This nanobody is designed against an HTH deoR-type domain-containing protein.

Target, numbered sequentially: MLAQERHRLILLELESKRQVTVVELKSLLQVSLDTVRRDLERLEREDKLQRVHGGAITKSEEISTNQAFFKRKLTQNEKKQELAKYAVELVQEYQAVSLNAGTTNIEVAKHLAARFDKLTVITNSLRIADILTSKPGFTVIIPGGYLNHEEFSLYGRSIEEEIMSFNSDLTFISINAISLEKGLTDFRQGEAGVINAMLKSAKQKIVVADSSKFETVSYLNICGLNQIDAVITDSYMDEELQVLYEQQNISIINASRM

Starting nanobody, also numbered sequentially: QVQLAESGGGLVQAGGSLRLSCAASGRTDGFELNGWFRQAPGKERDFVAGINLDSGRAYYADSVKGRFTITRDNYKNTLYLQMDSLKPEDTAVYYCKGALSPPGTVIREPVWGQGTLVTVSS

Computed backbone of the complex, before any changes:
Amino acid sequence: MLAQERHRLILLELESKRQVTVVELKSLLQVSLDTVRRDLERLEREDKLQRVHGGAITKSEEISTNQAFFKRKLTQNEKKQELAKYAVELVQEYQAVSLNAGTTNIEVAKHLAARFDKLTVITNSLRIADILTSKPGFTVIIPGGYLNHEEFSLYGRSIEEEIMSFNSDLTFISINAISLEKGLTDFRQGEAGVINAMLKSAKQKIVVADSSKFETVSYLNICGLNQIDAVITDSYMDEELQVLYEQQNISIINASRM
Amino acid sequence: QVQLAESGGGLVQAGGSLRLSCAASGRTDGFELNGWFRQAPGKERDFVAGINLDSGRAYYADSVKGRFTITRDNYKNTLYLQMDSLKPEDTAVYYCKGALSPPGTVIREPVWGQGTLVTVSS
Repeated sequence: MLAQERHRLILLELESKRQVTVVELKSLLQVSLDTVRRDLERLEREDKLQRVHGGAITKSEEISTNQAFFKRKLTQNEKKQELAKYAVELVQEYQAVSLNAGTTNIEVAKHLAARFDKLTVITNSLRIADILTSKPGFTVIIPGGYLNHEEFSLYGRSIEEEIMSFNSDLTFISINAISLEKGLTDFRQGEAGVINAMLKSAKQKIVVADSSKFETVSYLNICGLNQIDAVITDSYMDEELQVLYEQQNISIINASRM
Repeated sequence: QVQLAESGGGLVQAGGSLRLSCAASGRTDGFELNGWFRQAPGKERDFVAGINLDSGRAYYADSVKGRFTITRDNYKNTLYLQMDSLKPEDTAVYYCKGALSPPGTVIREPVWGQGTLVTVSS
């Protein structure tokens, strides 16, 4: 099959599905993974799609699409699965846990559902709530508010007030960026109030962030590192950086702690 | 409760050496010594050297790499900082630090020493 024909099929598949994995494309095109990756590199150079780790997504120019969410869901997925295994080790049956919206917390929620029979979960994420419908033993609290269509999440002052009316044993905060200099930062304006409410109402204040989020900065300031107790991350976090975070009194939890 | 005591500070000429010690005493369950910091007059406390609590590997600020060596004796609950080829800019109060893990959590709380003055004359 000629490269032009492969590229056409890739773009048609993206138009219908909005996202594809390299494994799906290997099966569709019957070529090696290396050939698929080269094809995706070429098409990205031609500005016809966006590459993510493990696949590609449509090059959408419209603000109303969920493109940014799906890109983040595919990005660093193996690292998110690894850190989710560590997160569930901190949880005990019958505890109250809050999870804000985010693709990392989707993986945490999946692991909680697989591991426990009885939890109370507070979330503003429609995706997390949907996952937990499979767990009738869980008490799932979904505070009502305004919908962020791009993030599948609820936000607003009423959600923040309702979150503050609970006392959770721990919170897992999904964040876009964390750095020594700027603390927690994000791009989701509606999420900042939810994050701060969850941090204030939890006994243990835990960030879940794959190693790619460290020493990056997004444009919204959320809070300083003094507002959190620990970060759960994957095994690829730089060891020297771990020492620097411990210097700031932030416990780093990864495979070597487990 | 854990108490940290630094010793070995003092006045030394540039190019000289000092060895700092930090002894932990009291209730040391769940406590590990893990770092040295310094504070020059009018400046914030800066990282000098640390031990990754998981791997046991030592890491150093760029300004001290190759001159300073951190070691830990877990049996004696003592942390050391060997400082060689000292420079006037190494003049500071040096603090040791440990991490306390309360029972039932992996979250650590910092414990600081009182500090020991190191003065390096030119």

Every structure and every outcome here is computed: designs are ranked by how good their predicted interfaces look, not by any measurement of binding.

### Trial 1: Thr105Ile + Pro110Ile

What happens when two residues of the binder's CDR3 both become isoleucine? In the starting design, which is the first working design, Thr105 only grazes the target's Gln204, while Pro110 packs against the target's Asn249.

The double substitution underperforms in silico, and the working design stays as it is. Neither isoleucine is placed confidently, so no new contacts can be read. One possible reason is that bulkier, greasy side chains gain little beside polar Gln204 and Asn249.

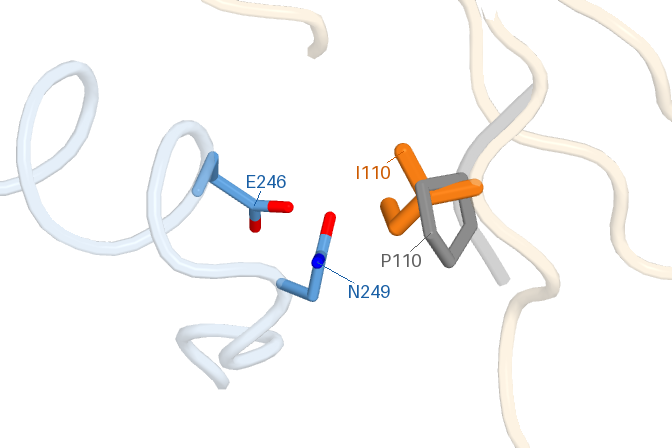
Pro110Ile laid onto the earlier design's pose, with the old side chain in gray, the new one in orange and the target's Glu246 and Asn249 in blue. Each close-up shows one of several predicted models, with close polar atoms joined by dashes; the text counts only contacts that most of the models share.

### Trial 2: Asn52Ser

Can a shorter polar residue stand in for Asn52 in CDR2? The asparagine side chain hydrogen-bonds to the backbone of the target's Glu239 and to Gln242, and it packs on Val243.

Serine underperforms here, and the working design is kept. Its position is too uncertain to assign contacts. Being shorter, it may not reach everything that asparagine reaches in this design.

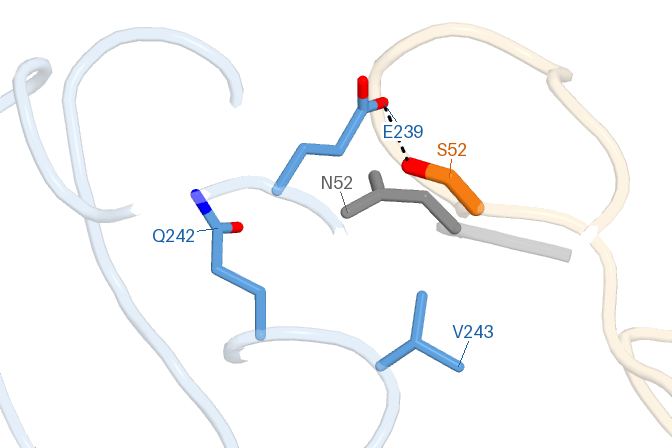
Asn52Ser, with the target's Glu239, Gln242 and Val243.

### Trial 3: Ser55Asp

What does a negative charge do at position 55, also in CDR2? Ser55 hydrogen-bonds to the target's Glu239.

Aspartate underperforms in silico, so Ser55 remains. The model gives no reliable placement for the new side chain. The likely problem is charge: aspartate and Glu239 are both negative and should repel each other.

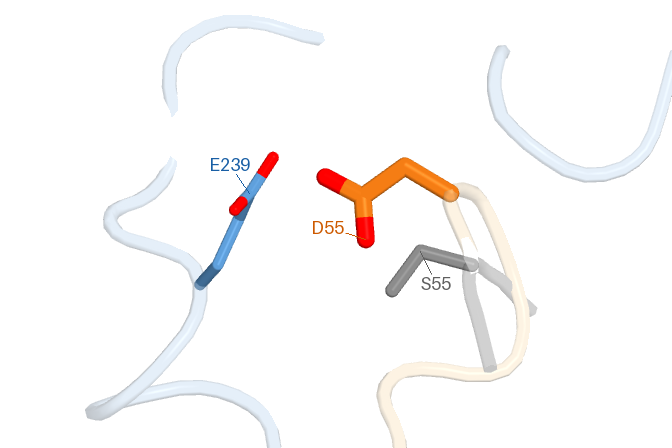
Ser55Asp, with the target's Glu239.

### Trial 4: Arg57Tyr

Is a charged or an aromatic residue the better partner for the target's acidic helix? Arg57, in CDR2, forms a salt bridge with Glu239.

Tyrosine outperforms arginine by a wide margin and enters the working design. Tyr57 packs on Glu239 and Glu240 and hydrogen-bonds to Glu240. Nearby, the binder's Tyr59 now packs on Leu244 as well, while Asn52 loses its contacts with Glu239 and Val243. Tyrosine may suit this spot because it offers both a broad ring and a polar hydroxyl.

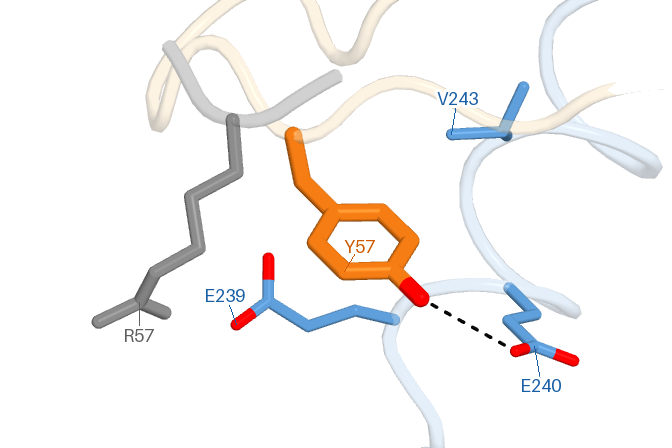
Arg57Tyr, with the target's Glu239, Glu240 and Val243.

### Trial 5: Ser55Asp + Tyr59Phe

Does aspartate at 55 fare differently now, when Tyr59 also gives up its hydroxyl? Ser55 still hydrogen-bonds to the target's Glu239, and Tyr59 packs on Glu240, Val243 and Leu244.

The pair underperforms badly, and the working design is unchanged. Neither new side chain is confidently placed. Charge repulsion at 55 may again contribute, but the share owed to phenylalanine cannot be separated out.

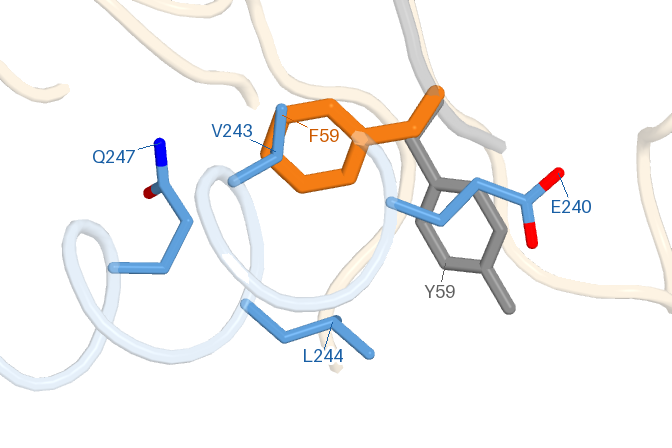
Tyr59Phe laid onto the earlier design's pose, with the target's Glu240, Val243, Leu244 and Gln247.

### Trial 6: Tyr59Trp

Would a larger aromatic ring do as well at position 59? Tyr59 packs on the target's Glu240, Val243 and Leu244.

Tryptophan underperforms by a large margin, so Tyr59 stays. Yet Trp59 packs on the same three residues, so the contacts do not explain the drop.

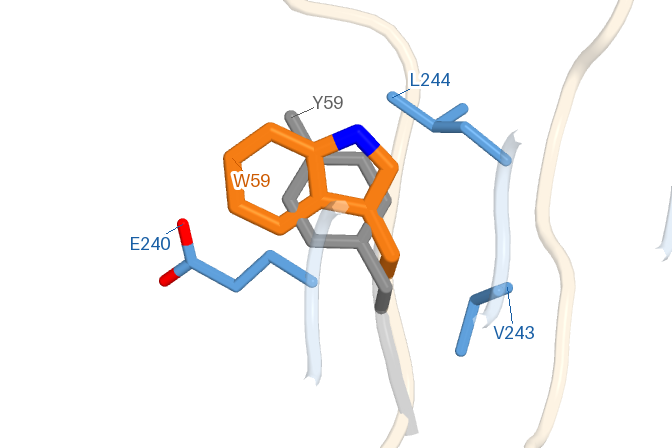
Tyr59Trp, with the target's Glu240, Val243 and Leu244.

### Trial 7: Tyr57Val + Ile107Leu

Can a small aliphatic residue replace Tyr57 while Ile107, in CDR3, becomes leucine? Tyr57 packs on the target's Glu239 and Glu240 and hydrogen-bonds to Glu240; Ile107 packs on Asp229.

Together they underperform severely, and neither is carried forward. No confident contacts remain at either position. Valine has neither tyrosine's ring nor its hydroxyl, which may matter, but this trial cannot say how much of the loss comes from leucine.

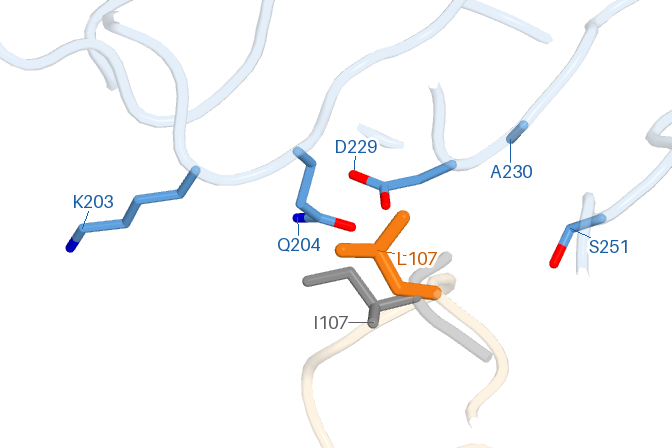
Ile107Leu laid onto the earlier design's pose, with the target's Lys203, Gln204, Asp229, Ala230 and Ser251.

### Trial 8: Tyr57Phe

How much rests on the hydroxyl of Tyr57? Phenylalanine keeps the ring that packs on the target's Glu239 and Glu240 but cannot make the side-chain hydrogen bond to Glu240.

It underperforms by a large margin, and Tyr57 stays. Phe57 has no dependable placement. A plausible reading is that a purely nonpolar ring is a poor match for two glutamates.

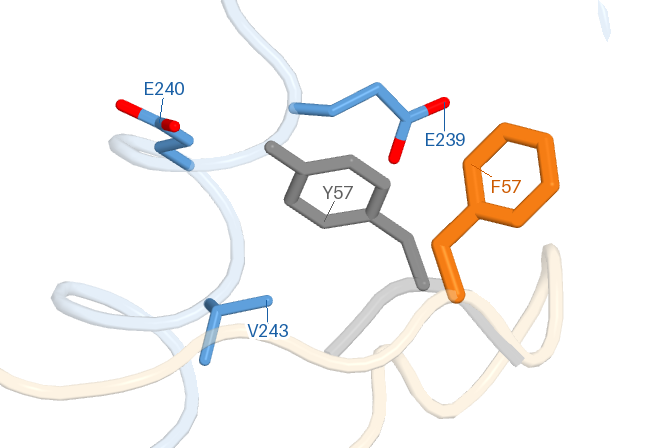
Tyr57Phe, with the target's Glu239, Glu240 and Val243.

### Trial 9: Tyr57Ser

And if the hydroxyl stays but the ring goes? Tyr57 still packs on the target's Glu239 and Glu240, with its hydrogen bond to Glu240.

Serine, too, falls far behind in silico, leaving the working design unchanged. Its contacts cannot be read with confidence. It is probably too small to replace the packing surface of the ring.

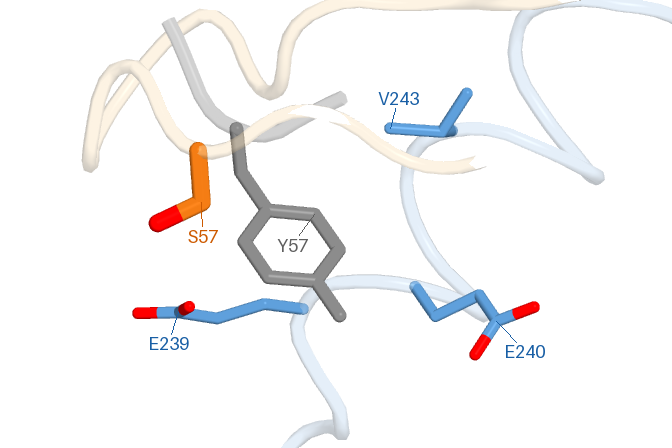
Tyr57Ser, with the target's Glu239, Glu240 and Val243.

### Trial 10: Thr105Glu

What does a longer, negatively charged side chain do at position 105 in CDR3? Thr105 makes only slight contact with the target's Gln204.

Glutamate underperforms heavily, and threonine is retained. The new side chain is not confidently positioned. Its greater size may be hard to accommodate here.

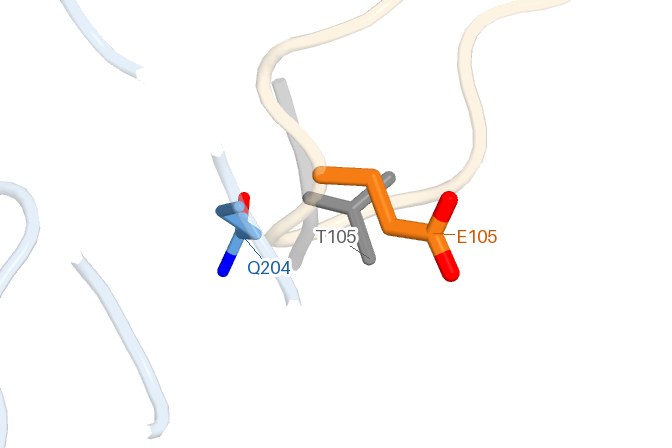
Thr105Glu laid onto the earlier design's pose, with the target's Gln204.

### Trial 11: Asn52Asp + Pro110Leu

How does the interface respond to a charge at 52 and a larger hydrophobic residue at 110? Asn52 now packs only on the target's Gln242, and Pro110 packs on Asn249.

The combination underperforms, and the working design holds. The nanobody is modelled in a different place: Asp52 forms a salt bridge with the target's Lys73 and packs on Phe70, while Leu110 packs on Asn77, Glu78 and Gln81. Aspartate may be drawn to a positive partner and away from the acidic helix, though either substitution could be behind the shift.

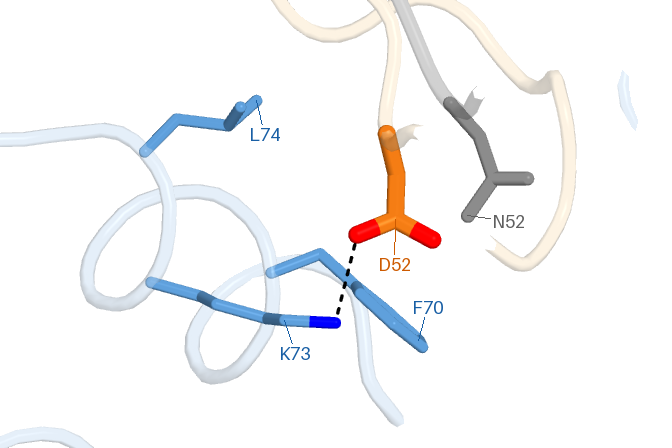
Asn52Asp, with the old binder laid onto the new pose and the target's Phe70, Lys73 and Leu74.

### Trial 12: Asn52Ser

Does serine at 52 behave the same now that Tyr57 is in place? That tyrosine is the only difference from the design used in Trial 2, and Asn52 now packs just on the target's Gln242.

This time serine outperforms asparagine and joins the working design. Ser52 hydrogen-bonds to Glu246. Elsewhere, Lys97 gains hydrogen bonds to Gln247 and its backbone, Thr105 packs more firmly on Gln204, and Ser55 loses its bond to Glu239. With fewer asparagine contacts left to lose, a small polar residue may now fit better.

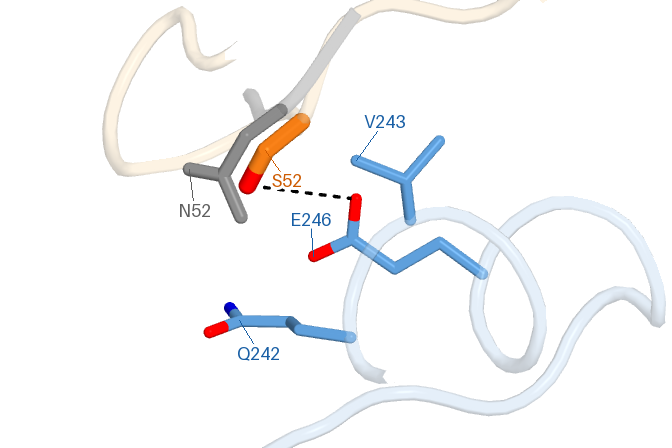
Asn52Ser in the Tyr57 background, with the target's Gln242, Val243 and Glu246.

### Trial 13: Gly35Ala

Can a single methyl group matter where the binder hardly touches the target? Gly35, in CDR1, only skims Gln247.

Alanine underperforms by a large margin, so glycine remains. Ala35 skims Gln247 just as lightly, but the neighboring Asn34 loses its backbone hydrogen bond to that residue. The added bulk may disturb the local backbone.

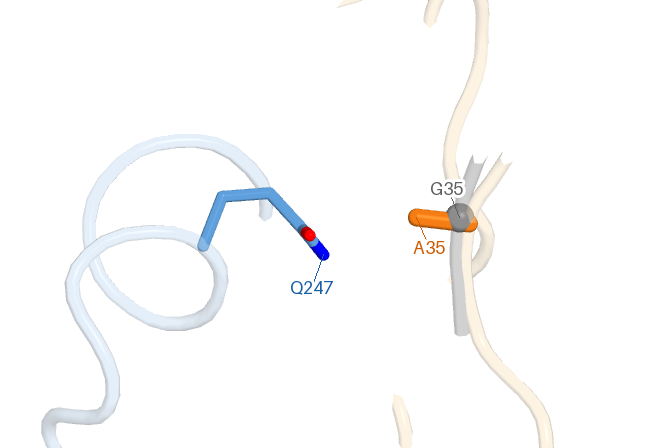
Gly35Ala, with the target's Gln247.

### Trial 14: Tyr57Lys

Would a positive charge serve position 57 better, facing two glutamates? Tyr57 packs on the target's Glu239 and Glu240 and hydrogen-bonds to Glu240.

Lysine underperforms markedly, and Tyr57 is kept. No confident contacts can be assigned to it. Opposite charge alone seems not to make up for the lost aromatic ring.

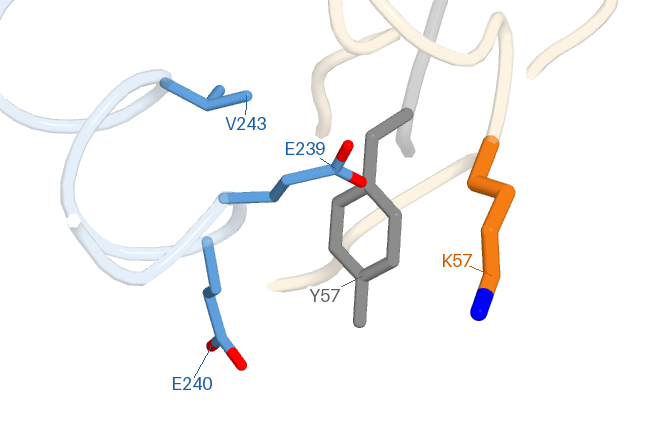
Tyr57Lys, with the target's Glu239, Glu240 and Val243.

### Trial 15: Thr105Lys

If a negative charge is placed poorly at 105, what about a positive one? Thr105 now packs on the target's Gln204.

Lysine also underperforms by a wide margin, and the working design does not change. Lys105 merely brushes Gln204. As with glutamate, the longer side chain may be too large for this spot.

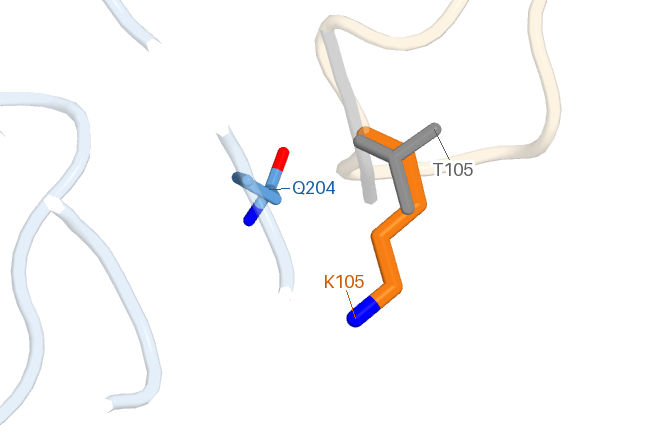
Thr105Lys, with the target's Gln204.

### Trial 16: Glu32Lys + Arg108Leu

What if a CDR1 charge is reversed while a CDR3 charge is removed? Glu32 has no steady contact with the target; Arg108 hydrogen-bonds to Ser251 and packs on it.

The pair outperforms the working design and replaces it. Lys32 still has no steady contact, whereas Leu108 packs on Asn249, Ile250 and Ser251. Tyr57 loses its hydrogen bond to Glu240, and Lys97 loses those to Gln247. Leucine's broader packing may help, but the two substitutions are not tested apart.

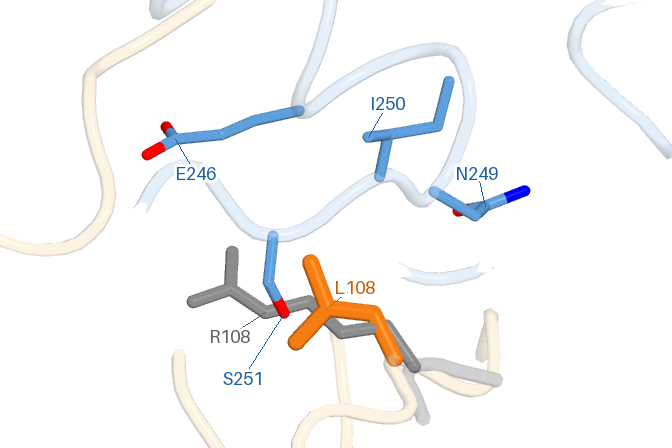
Arg108Leu, with the target's Glu246, Asn249, Ile250 and Ser251.

### The resulting design

The best design carries Glu32Lys, Asn52Ser, Arg57Tyr and Arg108Leu, and it far outperforms the starting design in silico.

Final nanobody: QVQLAESGGGLVQAGGSLRLSCAASGRTDGFKLNGWFRQAPGKERDFVAGISLDSGYAYYADSVKGRFTITRDNYKNTLYLQMDSLKPEDTAVYYCKGALSPPGTVILEPVWGQGTLVTVSS

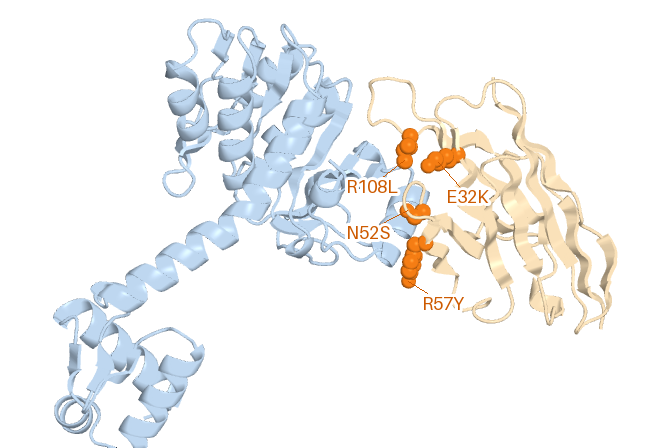
The whole final complex, with the target in pale blue, the binder in pale orange and the side chains that differ from the start as orange spheres.

### What this target wants from a binder

The predictions favor a CDR2 that meets the target's acidic helix with aromatic, polar side chains. Position 57 is the clearest case: tyrosine beats arginine, phenylalanine, serine and lysine, and valine fails in a pair. Its ring and hydroxyl both seem useful, although the final design does without the hydrogen bond to Glu240. Tyrosine is also the choice at 59, where tryptophan does far worse; phenylalanine is tested only alongside Ser55Asp. Aspartate is best avoided at 55, near Glu239. At 52, serine is favored once Tyr57 is present, but not before.

In CDR3, position 105 calls for a modest side chain such as threonine, since glutamate and lysine both fail. Val106, never varied, sits among the target's Leu90, Ile206, Ala230 and Ile253, a setting that suits a hydrophobic residue. Leucine looks promising at 108, with the doubt that it arrived together with Glu32Lys. Proline is the safer choice at 110, though its replacements were tried only in pairs. In CDR1, Gly35 should stay: even a methyl group there is predicted to be costly.